The target was a putative tetratricopeptide-like helical domain-containing protein from asterids: MILMCYPLHHQPVTLPRGFKSDIGKGGGDVGGTTELEGLPPPPAGVTSSLTKNKGMDNYKAGQYPDAIKWLSWAVILLEKAGDNAGTMEVLSSRASCYKEVGEYKKAVAGYSKVLEQDGKNVAVLVQRALLYESMEKYKLGAEDLRTVMNIDPGNKVARITIHRLTKLAS

The starting binder was a nanobody (VHH), numbered here sequentially along its chain: QVQLVESGGGLVQVGGSLRLSCVVSGSVSSLRWMGWYRQAPGKRREMVADISTVGWIDYAGSVKGRFTISRDNAKKTSYLQMNNVKPEDTGVYYCRLTGFGQYWGQGTQVTVSS

Folding the sequences together gives this model.
């Protein structure tokens, strides 16, 4: 029996990390920049429900670094279970936490991963556009809001924001 | 049109070894988890091993210390090294890929004979 387990279970063999030079080039999440570096496996017996709930509680309490840790475990466990809706919800929440701690590239990557699967998600498009505005990437923000206007022409936030971003991009 | 193709199944004697491979073809949005499940006649399909892109590994208790999962992300391939096989390891072994959505292979038969 291989006695390998996650670090919390005294693994005798180091997991195969760090020797894939091409991992980030093929698309998908193997090359994404939204992951928290150095995250060990969660404690034994920790479920996707527990990690999501603790992550969301920390997010609501403004404890963003802890929220990111819990939500990163939640993403991995929800992906293992094949729970697409839960994964998208957690990715969006973690992206908001990344924005709050100034990890803007990770936040963009998180929202973008959701939009890759659900390109008509108005809420996430608006969130990414507002993040782009914070990054002074006004053209990119305006593009997201144009997509929102095509999907939901009555969206007030998009109408107001697209004018501002278009002016700032000129 | 994602396809998962298992290979390496067959007949193996008790105490012997066998190596299964699963190749993913097609364009996938996520290769987060590659795994192996098995189903014996009259039993439910059960997890055998899973490995994530970051090297997080999970094994069923019944195979710990005997089976080793690994992956080659460049080849989009996962491997299950089965050592010291037992009669209860007999079944159809399915490759699984998850991340966004889930995909299954068609399965490969492993038969452990005394």
């Amino acid at each position: 029996m291989i006695l390998m387990c996650y670090p919390l279970h005294h693994q005798p063999v180091t997991l195969p990390r760090g020797f894939k030079s091409d991992i980030g080039k093929g698309g998908g999440d193997v090359g994404g920049t939204t992951e928290l570096e150095g995250l060990p496996p969660p404690p034994a017996g920790v479920t996707s429900s527990l990690t999501k709930n603790k992550g969301m509680d920390n997010y609501k309490a403004g404890q963003y670094p802890d929220a990111i840790k819990w939500l990163s475990w939640a993403v991995i466990l929800l992906e293992k279970a094949g729970d697409n809706a839960g994964t998208m919800e957690v990715l969006s929440s973690r992206a908001s936490c990344y924005k709050e701690v100034g990890e803007y590239k990770k936040a963009v990557a998180g929202y973008s991963k959701v939009l890759e699967q659900d390109g008509k998600n108005v809420a996430v498009l608006v969130q990414r556009a507002l993040l782009y505005e914070s990054m002074e990437k006004y053209k990119l923000g305006a593009e997201d809001l144009r997509t929102v206007m095509n999907i939901d022409p009555g969206n007030k936030v998009a109408r107001i924001t697209i004018h501002r971003l278009t002016k700032l991009a000129s | 049109q994602v396809q998962l193709v298992e290979s390496g199944g067959g007949l193996v004697q008790v105490g012997g070894s066998l190596r299964l491979s699963c190749v993913v073809s097609g364009s996938v949005s996520s290769l987060r988890w590659m795994g192996w499940y098995r189903q014996a006649p009259g039993k439910r399909r059960e997890m055998v091993a899973d490995i994530s892109t970051v090297g997080w590994i999970d094994y069923a208790g019944s195979v710990k210390g005997r089976f080793t999962i690994s992956r080659d992300n460049a080849k989009k391939t996962s491997y299950l090294q089965m050592n010291n096989v037992k009669p209860e390891d007999t079944g159809v072994y399915y490759c699984r890929l998850t991340g966004f959505g889930q995909y299954w292979g068609q399965g490969t038969q492993v038969t452990v004979s005394s």

The site combined helices and loops. On the target, Ile76, Glu79 and Lys80 formed a central helical patch, flanked by a proline-rich loop around Pro41 and by a surface that included Met88, Lys113 and Gln117. The nanobody's CDR1 and CDR2 loops shared the central patch, CDR2 reached the prolines, and CDR3 covered the other flank. All structures and outcomes were computational predictions, untested by experiment. Each mutant was made from, and compared with, the best design so far, called the baseline.

The first mutant, D50V, replaced a CDR2 aspartate that rested against target Lys80. It ranked level with the baseline and was not kept. Valine only grazed the lysine, while binder Arg32 and Val54 moved against target Leu36, perhaps compensating.

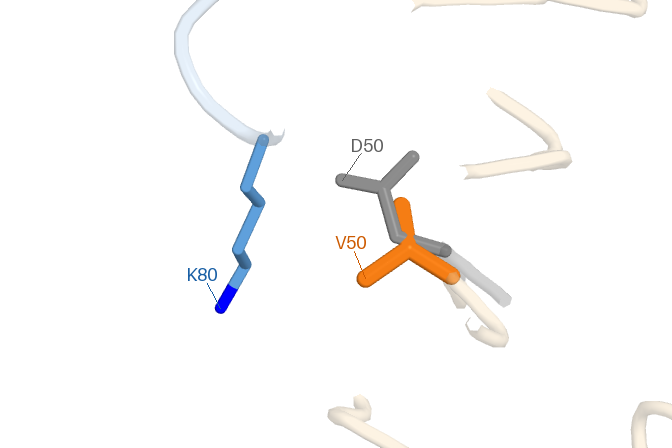
D50V is shown beside target Lys80, with the old side chain gray, the new one orange and target residues blue. The close-ups each come from a single predicted structure, whose polar contacts are dashed; the description keeps to bonds found in a majority of the models.

Y59F removed the hydroxyl from a CDR2 tyrosine with no lasting target contact. Predicted affinity was essentially unchanged, and the baseline stood. Phenylalanine also found no steady partner, suggesting that the hydroxyl mattered little.

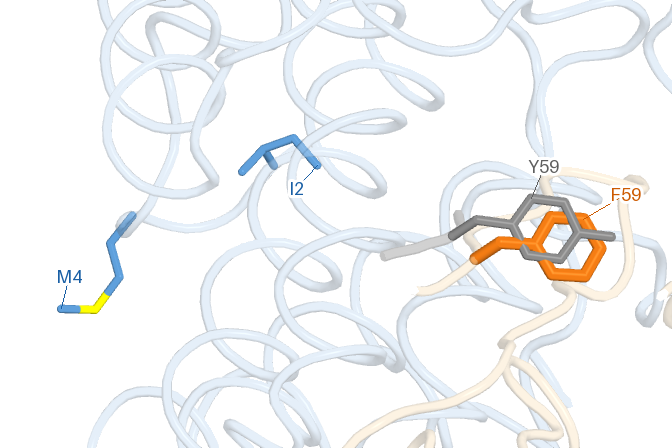
Y59F is shown with target Ile2 and Met4.

W56I changed the CDR2 tryptophan lying against target Pro41, Pro42 and Ile76. The mutant underperformed in silico. It could not be placed reliably on the target; isoleucine probably lacked the broad, flat face that suits proline rings.

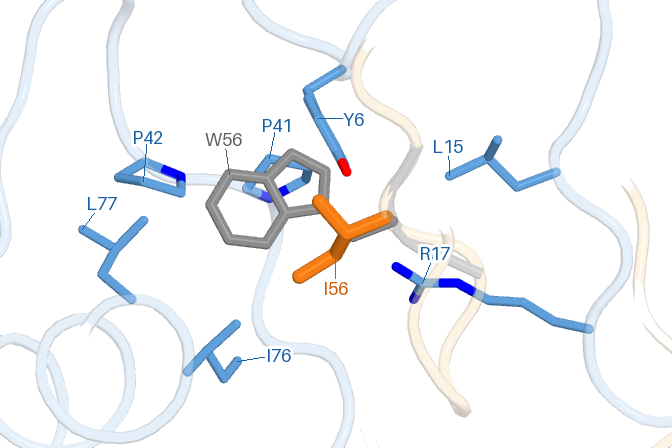
W56I is overlaid on the earlier pose, with target Pro41, Pro42 and Ile76.

In CDR1, W33F replaced a tryptophan that touched target Ile76, Glu79 and Lys80 and hydrogen-bonded to the Ile76 backbone. This edit was expected to reduce affinity. No dependable pose emerged, but phenylalanine is smaller and has no side-chain hydrogen-bond donor, either of which may have mattered.

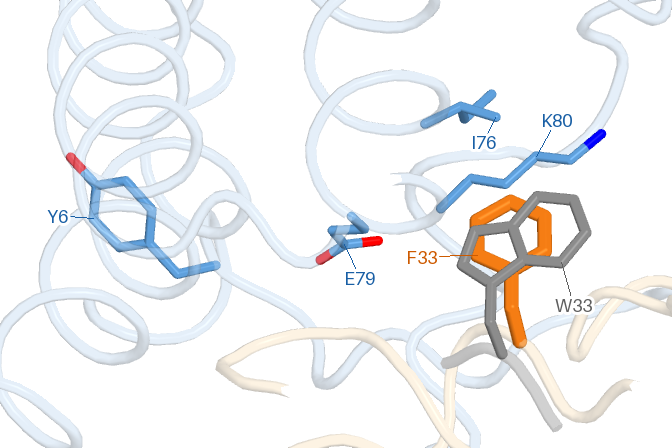
W33F is shown with target Ile76, Glu79 and Lys80.

S30V altered a CDR1 serine that had no consistent target partner. The ranking hardly moved, so serine stayed. Valine merely brushed target Gly31, Glu79 and Lys113, apparently burying too little surface to count.

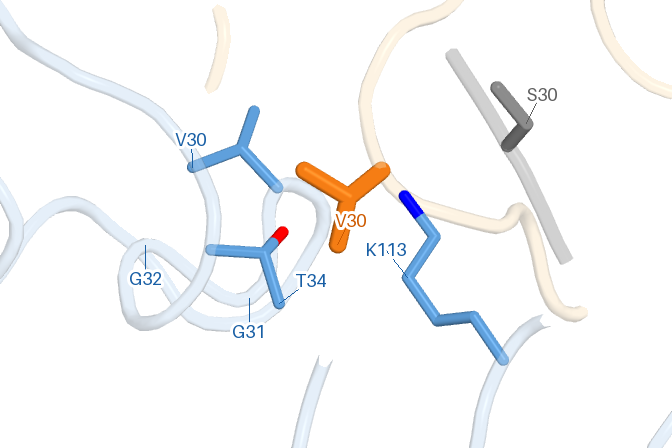
S30V is shown with target Gly31 and Lys113, the old binder overlaid on the new pose.

V28I+T53D changed a residue each in CDR1 and CDR2, neither in steady contact with the target. The pair ranked higher and became the baseline. Binder Ile28 remained unengaged, whereas Asp53 met target Thr33. In the shifted pose, binder Arg32 gained packing against target Leu36 and Ile76, and binder Val54 against Leu36. This broader contact may have helped, although neither edit was tested alone.

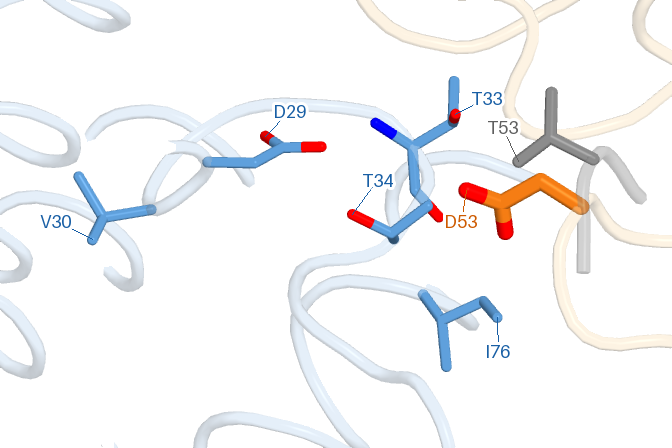
T53D is shown with target Val30, Thr33 and Thr34.

S52L exchanged a CDR2 serine that only skimmed target Ile76. The mutant was expected to be a stronger binder, and the edit was carried forward. Leucine settled against Ile76, plausibly covering hydrophobic surface that serine could not. Binder Asp50 also gained a salt bridge to target Lys80, and binder Asp58 packed against the same lysine.

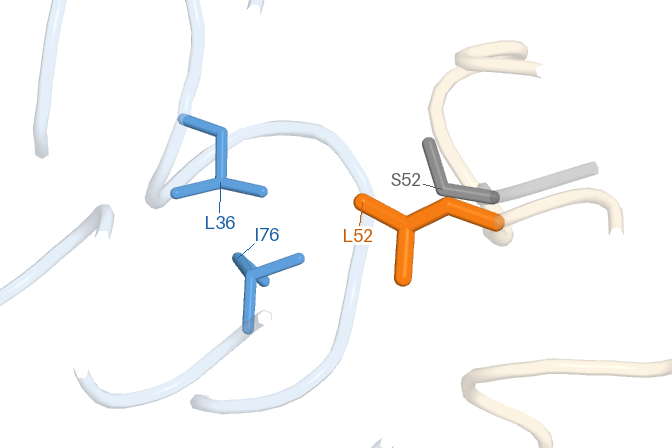
S52L is shown with target Leu36 and Ile76.

In CDR3, F100L replaced a ring that contacted target Asn84, Thr87, Met88, Leu91, Lys113 and Gln117. It outperformed the baseline in silico and was adopted. Leucine kept those partners and added a backbone hydrogen bond to Gln117, while binder Ser29 bonded to target Glu116. The smaller side chain may have let the loop seat more closely.

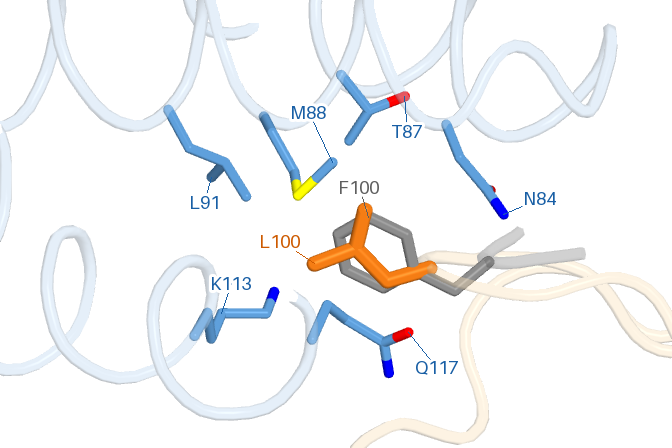
F100L is shown with target Met88, Leu91, Lys113 and Gln117.

R96T shortened a CDR3 residue that hydrogen-bonded to the backbone of target Lys80. The mutant ranked far lower. Its placement was too uncertain to assign contacts, but threonine probably could not span the distance that arginine had bridged.

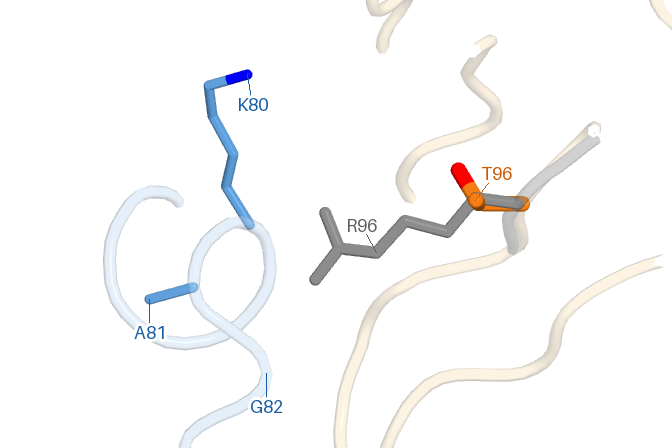
R96T is overlaid on the earlier pose, with target Lys80, Ala81 and Gly82.

W33Y+Y59E changed both the tryptophan on target Ile76, Glu79 and Lys80 and the unengaged CDR2 tyrosine. Together they were expected to reduce affinity sharply. Binder Tyr33 preserved the tryptophan's contacts, including the hydrogen bond, and Glu59 found no steady partner. However, binder Arg32, Trp56 and Asp58 lost packing against target Glu79, Trp73 and Lys80, respectively. The shifted pose may explain the decline, which could not be assigned to either edit.

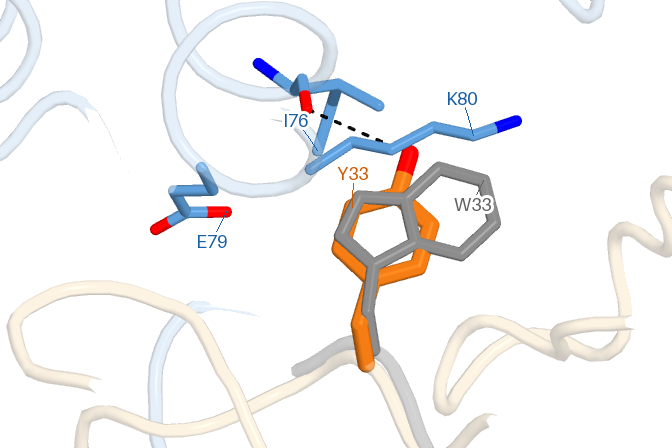
W33Y is shown with target Ile76, Glu79 and Lys80.

D58L replaced a CDR2 aspartate that formed a salt bridge with target Lys80, hydrogen-bonded to Ser21 and touched Ile23. It performed about as well as the baseline in silico and was not adopted. Leucine retained only packing against Lys80, so the charge appeared dispensable in this background.

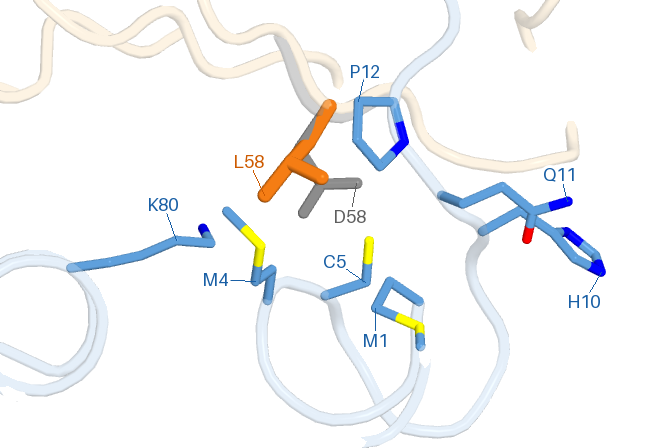
D58L is shown with target Met4 and Lys80, the old binder overlaid on the new pose.

D53Y revisited the introduced aspartate, by now only loosely touching target Val30, Gly31, Gly32 and Leu36. The edit was expected to enhance affinity and joined the baseline. Tyrosine lay against target Gly31, Gly32 and Leu36 and hydrogen-bonded to Glu35, although binder Ser29 lost its bond to target Glu116. Glycines leave their backbone accessible to a flat ring, and a hydroxyl probably suited the nearby glutamate better than another negative charge.

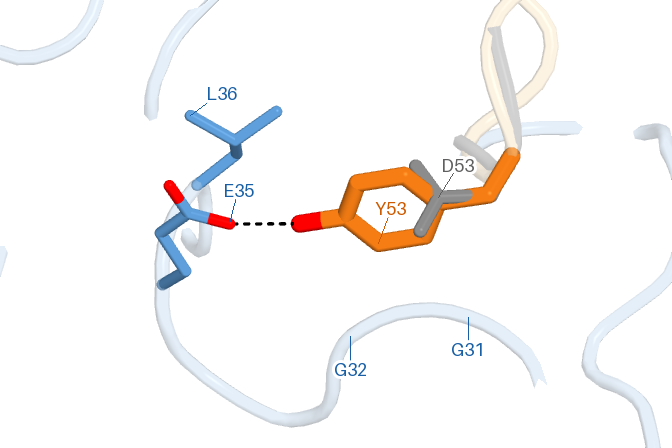
D53Y is shown with target Gly31, Gly32, Glu35 and Leu36, the old binder overlaid on the new pose.

W56F altered a tryptophan whose contacts now spanned target Phe19, Leu36, Leu39, Pro40 through Pro42, Trp73 and Ile76. The result was predicted to be a weaker binder. Phenylalanine held only Pro42 and Ile76, and the hydrogen bonds to target Glu35 and Gln117 disappeared. Taken with W56I, this suggested that the patch needed tryptophan's full breadth.

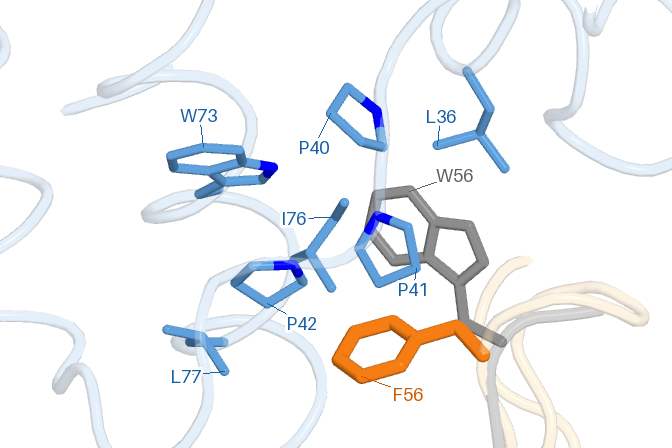
W56F is shown with target Pro40, Pro41, Pro42, Trp73 and Ile76.

D58E lengthened the acid paired with target Lys80 by one methylene. This mutant underperformed markedly in silico. The salt bridge survived, but the pose moved, breaking the hydrogen bonds to target Glu35 and Gln117 and separating binder Trp56 from target Leu36. Since leucine had been tolerated earlier, maintaining the charge pair through a longer side chain may have displaced the binder.

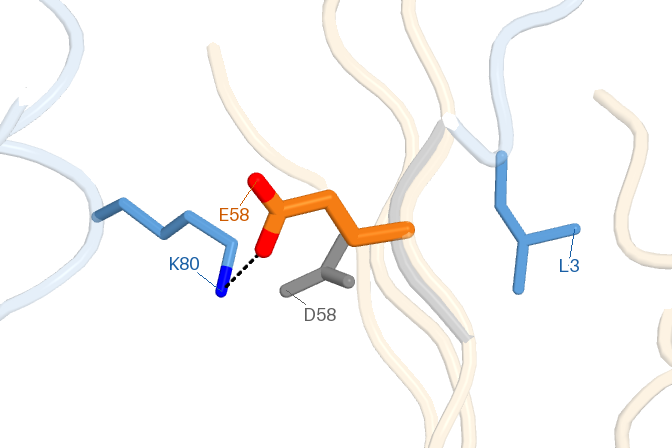
D58E is shown with target Leu3 and Lys80, the old binder overlaid on the new pose.

G55S added a side chain to a CDR2 glycine that lightly touched target Ser21 and Ile23. It ranked lower. Serine made no lasting contact, and binder Tyr53 lost its bond to target Glu35, while binder Val54 and Trp56 lost some packing. A new bond from binder Arg32 to the target Gly32 backbone apparently did not compensate. The loop may have depended on glycine's conformational freedom.

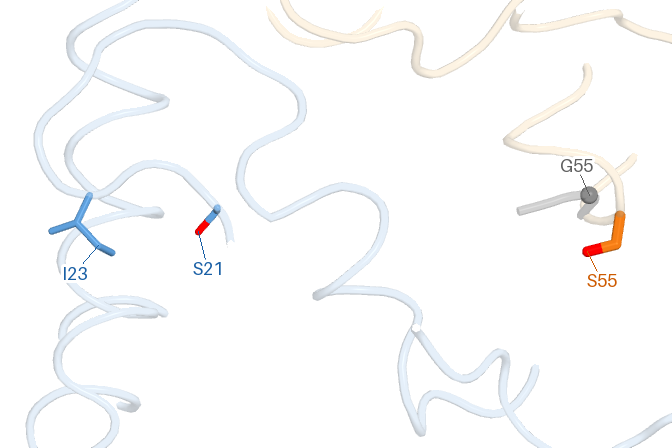
G55S is shown with target Ser21 and Ile23.

W56F+L100F replaced the tryptophan on the target's proline-rich loop and restored phenylalanine beside target Met88 and Gln117. The combination was expected to be a much weaker binder. Binder Phe56 missed target Phe19, Leu36 and Trp73, Phe100 lacked the backbone bond to target Gln117, and binder Asp50 lost its salt bridge. The drop exceeded that of W56F alone, supporting a preference for leucine at position 100.

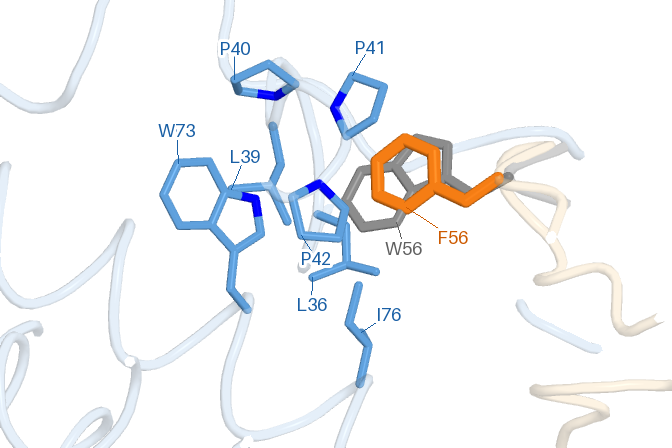
W56F is shown with target Leu39, Pro40, Pro41, Pro42 and Ile76.

S29G removed the side chain of a CDR1 serine in glancing contact with target Val30. Predicted affinity fell steeply. Glycine grazed target Gly31 and Gly32, but these faint contacts did not explain the result. Added flexibility may have caused the wider rearrangement: binder Arg32 approached the like-charged target Arg94, binder Tyr53 lost its hydrogen bond, and binder Val54 and Trp56 left target Leu36.

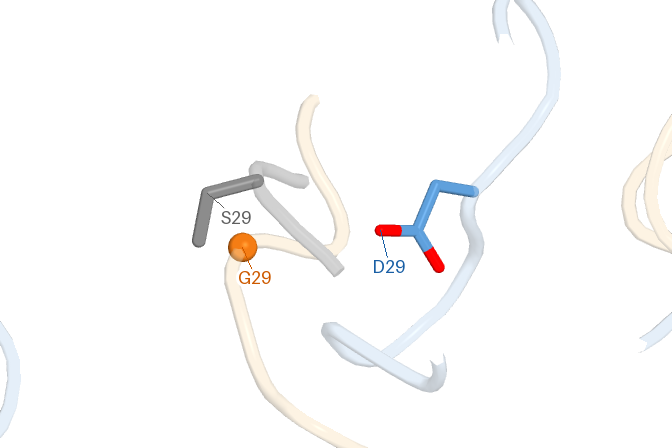
S29G is shown with target Asp29.

W56F+D58E combined edits to the residues facing the target's prolines and Lys80. The mutant ranked far below the baseline. Binder Phe56 kept only target Pro41 and Pro42, and although Glu58 maintained the salt bridge, the hydrogen bonds to target Glu35 and Gln117 were lost. Each edit had underperformed alone, and neither appeared to offset the other.

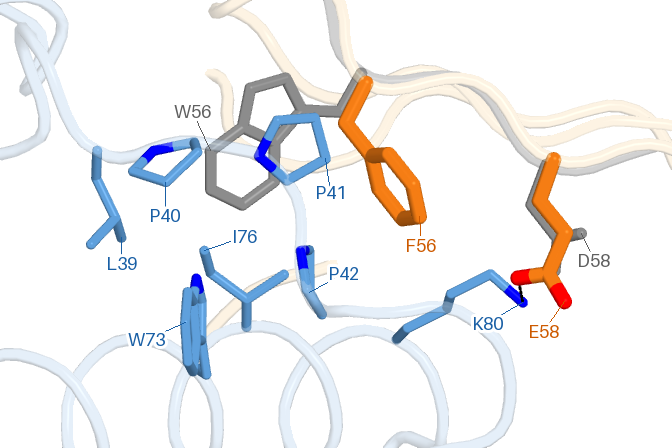
W56F+D58E is shown with target Pro41, Pro42, Trp73, Ile76 and Lys80.

The best design carried V28I+S52L+T53Y+F100L and ranked far higher than the start, with a confidently predicted interface: QVQLVESGGGLVQVGGSLRLSCVVSGSISSLRWMGWYRQAPGKRREMVADILYVGWIDYAGSVKGRFTISRDNAKKTSYLQMNNVKPEDTGVYYCRLTGLGQYWGQGTQVTVSS

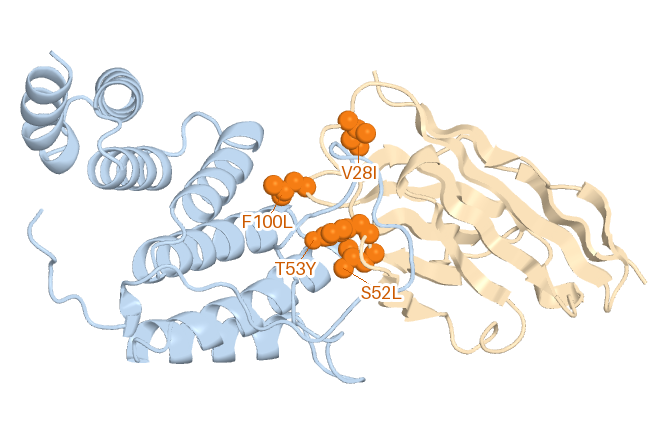
The final complex is shown with the target pale blue, the binder pale orange and side chains that differ from the start as orange spheres.

Overall, the predictions favored a binder anchored by Trp56 on the target's proline-rich loop, Trp33 on its central helix, and the long Arg96 reaching the backbone of target Lys80. Binder Arg32 paired with target Glu35 and Glu79, although it was never varied. Around this core, the preferred side chains were leucine at 52 to cover target Ile76, tyrosine at 53 to meet the target's glycines and Glu35, and leucine rather than phenylalanine at 100. Binder Asp50 and Asp58 complemented target Lys80, though each tolerated a hydrophobic replacement in an earlier baseline. The predictions disfavored smaller residues at 33, 56 and 96, glutamate at 58, serine at 55 and glycine at 29. Even modest edits could disturb distant contacts, so the favored side chains were those that fitted locally while keeping the rest of the interface seated.